Q: The target is a bacterial transcriptional coactivator p15 (PC4) C-terminal domain-containing protein: MNNQDEFKFEITKSYGVISAGKGGWNTELNEVSWNGRDPKFDIRPWSPDHQKMGKGITLTRDELIALKKLLDEAGI

The starting nanobody, numbered sequentially along its chain, is: QVQLQESGGGLVQPGGSLRLSCAASGFTFSDYNMYWVRQAPEKGLEWVSTIYNNDGQTYYKDSVKGRFTVSRDNAKNTLYLQMNSLKPEDAAQYYCAAGVATYSGKFRYRGQGTQVTVSS

Predicted structure:
């Protein structure tokens, strides 16, 4: 069956919690390998056992660096 | 080569306590959130606890909250589980785990486990 049960990921490095949510769900910054590909940075909510994920965004290293520069320029 | 080695299991009476340890090597321990999971005979793997690598936040399966305490020592690459007020339903092979490897609930690294038996 060609559904999300065949979808694979690996959290290869954890950087920490950006914000705490309800029910132990946390929005986190991690490195994640999707379907065996090289890890990218990833920001999304996760259940406490990390078996469930919410919607989020995947960023290359260059994109994350650019985001940092934009935040610094904005004074945030 | 990644190794996770659990110890500290044994036989206890209901209401008793055990402290499990997990020695880790072959990876950067401080990069990973760590987990305790358990498996009773003929049952699936059941998540028990999570501890975060950066700030040490902890989360527990509801049935063990208030009885179990997870902790870690990043300098010693060691994960711990203090289990108090043990019940027969806690009897299982306990594994420490690191890394989340599939959407369907698998962990990348898991040790050989240590047996916890609670005699009625």

A: All structures and binding outcomes here are computed, not measured.

Q: Would ordering Ala101Ser give me a better binder than I have now?

A: Yes, a better predicted binder, so it is kept. In CDR3, Ala101 only grazes the target's Phe9 and Glu10, while serine rests against Glu10. Its hydroxyl may suit that polar neighbour, although the target's Ser14 and Glu10 lose some contacts elsewhere.

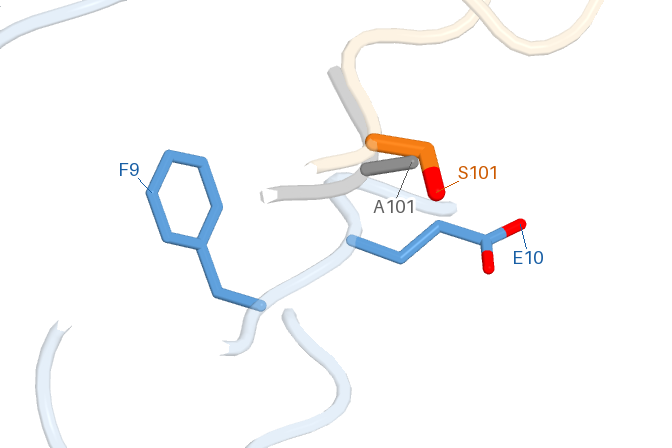
Ala101Ser beside target Phe9 and Glu10, with the old side chain gray, the new one orange and target residues blue. Only one of the repeated predictions is pictured each time, with dashes for its possible hydrogen bonds; some don't hold up in repeat predictions, and the text doesn't count them.

Q: True or false: Tyr52Arg/Lys106Ser binds less tightly than the best design so far.

A: True, far less tightly in the prediction. Tyr52 in CDR2 lies against the target's Val17 and hydrogen-bonds to its Asn26, Glu28 and His50, while Lys106 touches target Gln51. The mutant cannot be placed reliably, and neither mutation can be blamed alone.

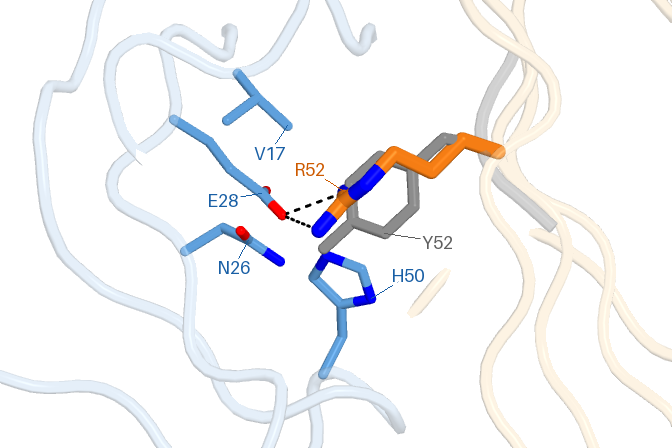
Tyr52Arg with target Val17, Asn26, Glu28 and His50.

Q: Would Phe107Tyr bind less well than the best design so far?

A: No, it is predicted to bind about as well, and is not kept. Phe107 skims the target's Asp49 and Gln51. Tyrosine adds a hydrogen bond to that aspartate's backbone, without evident benefit.

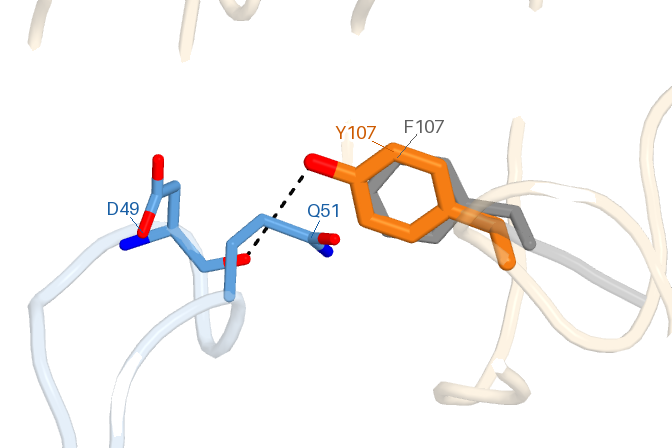
Phe107Tyr near target Asp49 and Gln51.

Q: Give a verdict on Tyr52Asn/Thr102Trp: tighter, looser, or the same?

A: Much looser, as modelled, with no dependable binding arrangement. The design replaces both the Tyr52 ring and Thr102, which sits against the target's Phe9 and hydrogen-bonds to its backbone. Either mutation could be responsible.

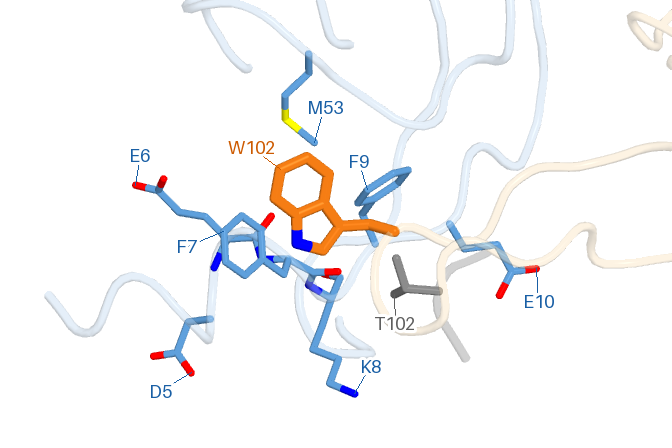
Thr102Trp overlaid on the earlier design's pose, near target Phe7, Lys8, Phe9 and Met53.

Q: Would Thr102Trp/Arg108Tyr give me a better binder?

A: No, a far worse one is predicted, again without a reliable placement. Tyrosine cannot keep Arg108's salt bridge to the target's Glu10, and tryptophan may be too bulky beside target Phe9. Neither effect is isolated.

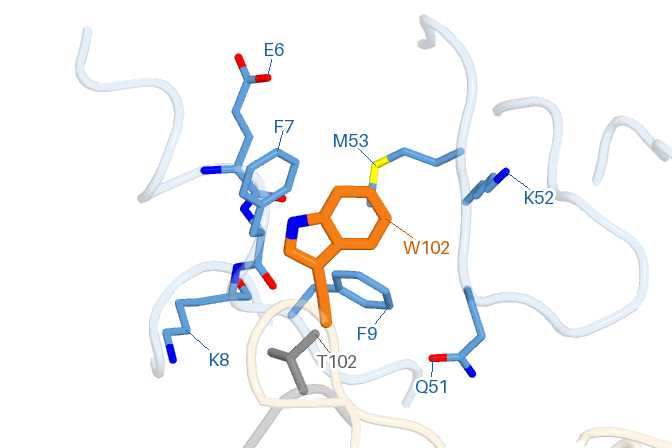
Thr102Trp overlaid on the earlier design's pose, near target Lys8, Phe9, Gln51 and Lys52.

Q: True or false: Tyr52Asn alone weakens binding.

A: True, predicted binding is far weaker. This mutation is enough to leave the nanobody's placement uncertain. Asparagine is polar, but probably too short to cover the target's Val17 or reach the tyrosine's hydrogen-bond partners.

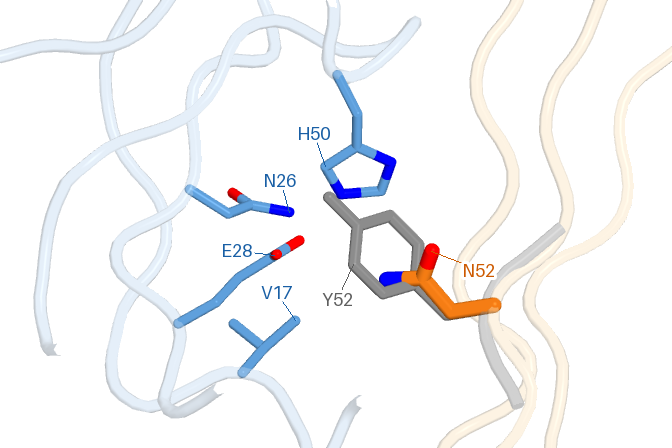
Tyr52Asn with target Val17, Asn26, Glu28 and His50.

Q: Would Val100Ala bind less well than the best design so far?

A: No, it is predicted to bind better, and is carried forward with Ala101Ser. Valine contacts the target's Phe9, Ile11 and His50. Alanine keeps the His50 contact and the backbone hydrogen bond with Ile11, while the binder's Arg108 settles against target Glu10 again. A smaller side chain may let CDR3 sit more comfortably along the target strand.

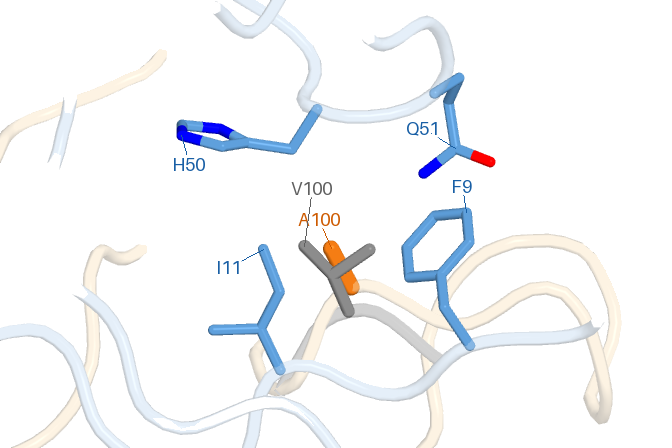
Val100Ala among target Phe9, Ile11, His50 and Gln51.

Q: Is binding with Lys106Ser tighter, looser, or the same?

A: The same, by prediction, so lysine stays. Serine gives up the packing against the target's Gln51 but still hydrogen-bonds to it through the binder's backbone, which suggests the long, charged side chain contributes little.

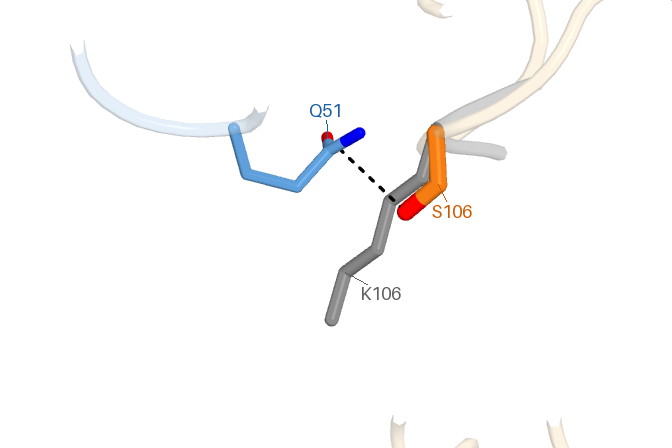
Lys106Ser beside target Gln51.

Q: Would ordering Ser101Asp get me a better binder?

A: No, a worse predicted binder. Ser101 touches the target's Glu10 and, in the best design so far, hydrogen-bonds to the backbone of target Phe9. Aspartate loses that bond and brings a negative charge close to the glutamate, so repulsion is a likely cause.

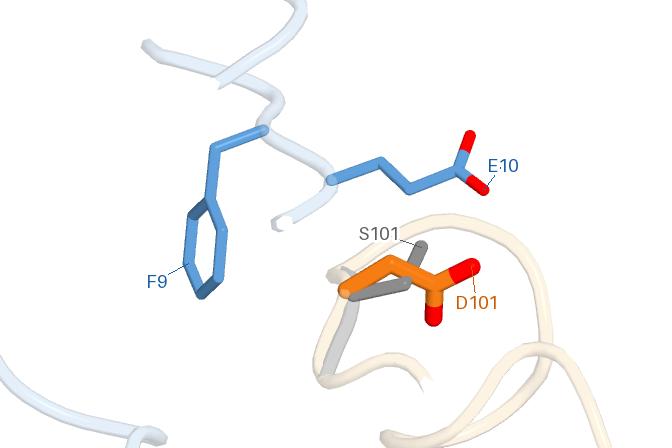
Ser101Asp beside target Phe9 and Glu10.

Q: True or false: Tyr103Glu/Lys106Ala binds less tightly.

A: False; computed binding is roughly equal, and neither mutation is kept. Tyr103 lies across the target's Lys8, Phe9 and Glu10 and bonds to its Gly36 backbone. Glutamate retains only the Lys8 contact, while Ala106 preserves the backbone bond to target Gln51. The binder's Asn54 gains a bond to the backbone of target Tyr15, but the contacts do not clearly explain why the losses cost so little.

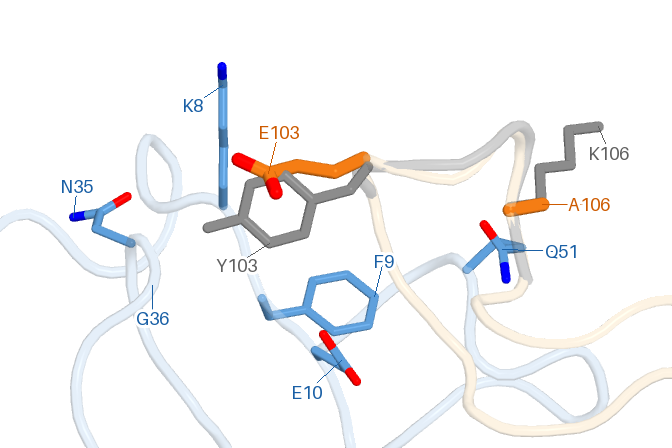
Tyr103Glu/Lys106Ala with target Lys8, Phe9, Glu10, Gly36 and Gln51.

Q: Would Asp31Ser/Ala100Lys bind less well?

A: Yes, far less well in the model. Ser31 in CDR1 keeps aspartate's contacts with the target's Lys13 and Ser14. Lys100 retains the backbone bond and reaches target Phe9 and Gln51, but the binder's Tyr35 loses its packing against target Asp49. Crowding by lysine is plausible, though the pair does not prove it.

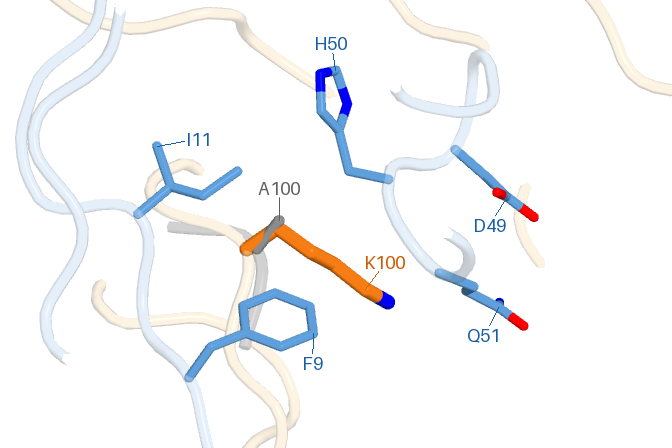
Ala100Lys among target Phe9, Ile11, Asp49, His50 and Gln51.

Q: What is the verdict on Asp31Trp/Lys106Gln: tighter, looser, or the same?

A: The same predicted binding, so the best design so far stands. Trp31 still leans on the target's Lys13 and pairs backbones with its Ser14, and Gln106 meets target Gln51 as lysine does. Both positions hydrogen-bond through their main chain, which may explain their tolerance.

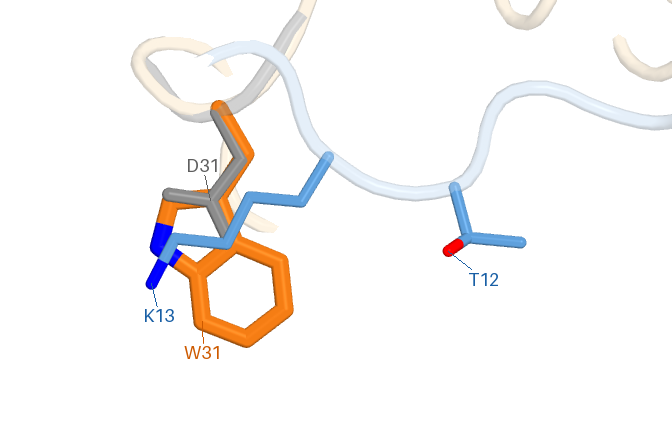
Asp31Trp beside target Thr12 and Lys13.

Q: Would Tyr52Arg on its own give me a better binder?

A: No, it is expected to be worse. Arginine forms a salt bridge with the target's Glu28 and still touches its Val17, but loses the bond to target Asn26 and the packing against target His50. Matching a charge apparently cannot replace the fit of the ring and its hydroxyl.

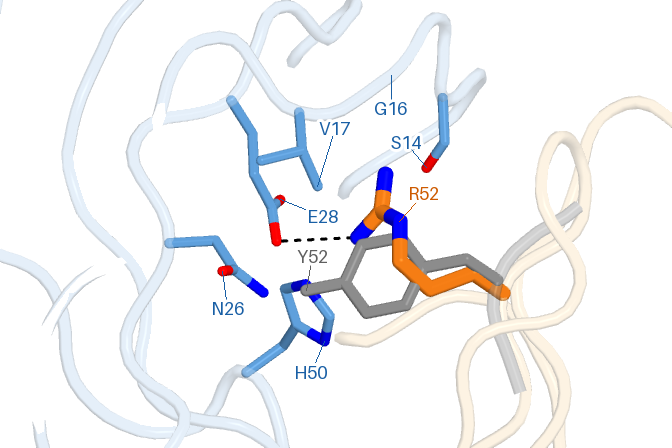
Tyr52Arg among target Val17, Asn26, Glu28 and His50.

Q: True or false: Ala100Leu binds less tightly than the best design so far.

A: True, and the predicted loss is large. Leucine adds contacts with the target's Phe9, Ile11 and Trp46, yet the binder's Tyr35 loses its packing against target Asp49, as in the Lys100 design. Since leucine is uncharged, bulk disturbing the neighbouring interface seems the likelier problem.

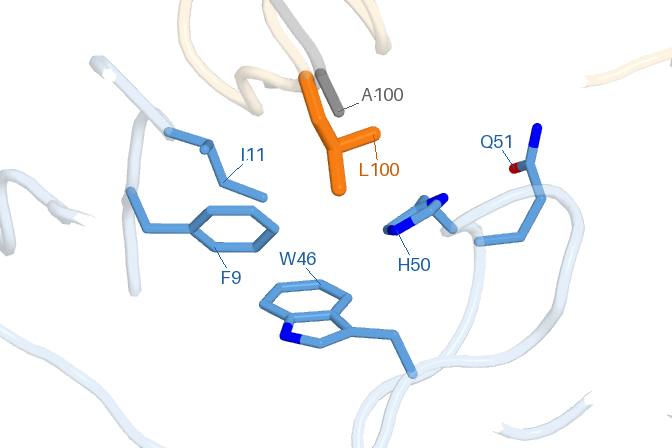
Ala100Leu among target Phe9, Ile11, Trp46 and His50.

Q: Would Thr102Ser/Phe107Tyr bind less well?

A: No, it is predicted to bind better, and both mutations are kept. Serine lacks threonine's methyl group but preserves the packing against the target's Lys8 and Phe9 and the bonds to the Phe9 backbone. Tyr107 adds a bond to the backbone of target Asp49. Phe107Tyr alone makes little difference in an earlier design, so the gain may depend on serine, the pairing, or the Ala100 now present.

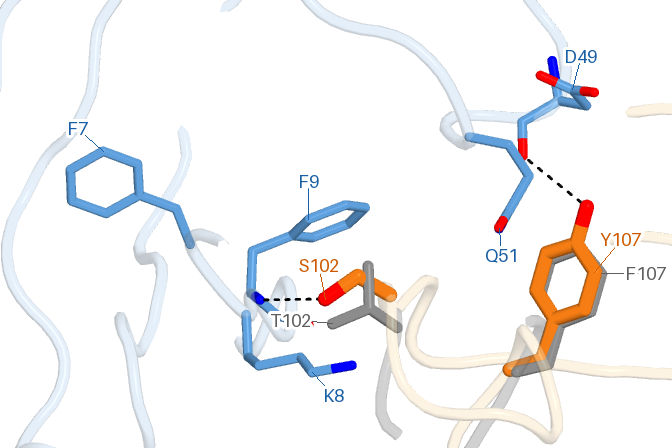
Thr102Ser/Phe107Tyr with target Lys8, Phe9, Asp49 and Gln51.

Q: Give a verdict on Gln57His: tighter, looser, or the same?

A: The same, as computed, and glutamine stays. Gln57 in CDR2 only brushes the target's Val17 and Asn26, and histidine makes no consistent contact, so there seems little to lose.

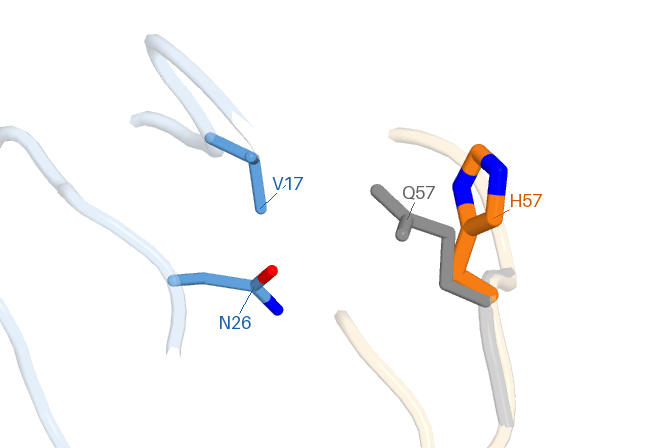
Gln57His near target Val17 and Asn26.

Q: Would ordering Ala100Arg give me a better binder than I have now?

A: No, a worse one by prediction. Arginine adds hydrogen bonds to the target's Gln51 and Asp49 backbone, but the binder's Lys106 loses its hold on that glutamine. The new bonds may only partly repay the cost of fitting a long side chain here.

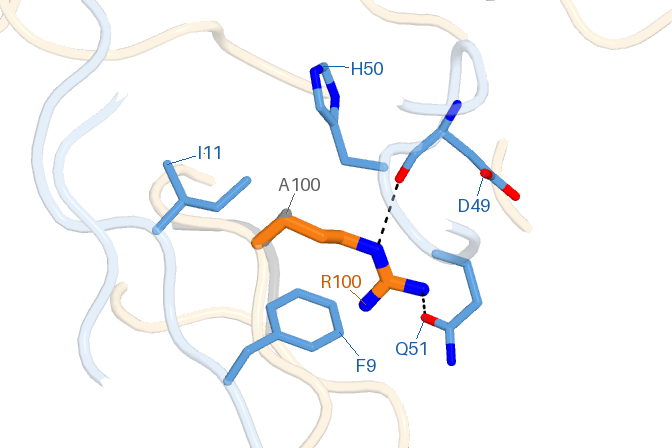
Ala100Arg among target Phe9, Ile11, Asp49, His50 and Gln51.

Q: Which design is best overall?

A: Val100Ala/Ala101Ser/Thr102Ser/Phe107Tyr, which is predicted to bind far better than the start, with a confidently modelled interface: QVQLQESGGGLVQPGGSLRLSCAASGFTFSDYNMYWVRQAPEKGLEWVSTIYNNDGQTYYKDSVKGRFTVSRDNAKNTLYLQMNSLKPEDAAQYYCAAGASSYSGKYRYRGQGTQVTVSS

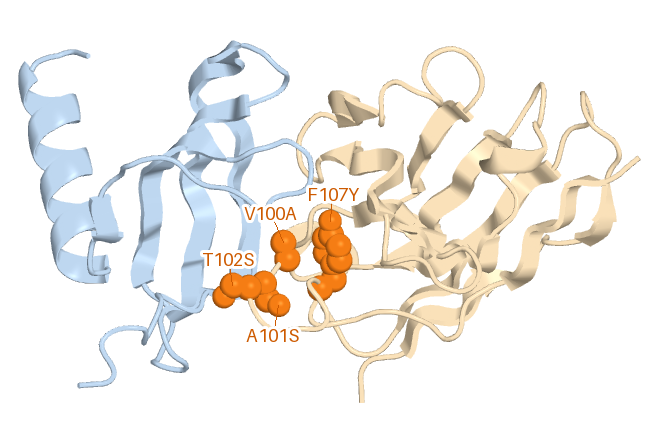
The final complex, with the target pale blue, the binder pale orange and the mutated side chains as orange spheres.

Q: What does this target want from a binder?

A: The predictions favor small CDR3 side chains along the target's Phe9 to Ile11 strand: alanine at 100 and serine at 102, which pair backbones with it, and an uncharged serine at 101 between them. Tyr107, favored together with Ser102, reaches the backbone of target Asp49. In CDR2 they favor tyrosine at 52, which combines aromatic packing with hydrogen bonds.

The binder's Tyr35, Trp47 and Tyr59 cover the target's Pro48 to His50 loop, and Arg108 pairs with target Glu10, though no design tests these individually. Binder positions 31, 57, 103 and 106 appear more forgiving.

The predictions argue against bulk at 100, a negative charge at 101, and asparagine or arginine at 52. Tryptophan at 102 is also suspect, although it appears only alongside other mutations.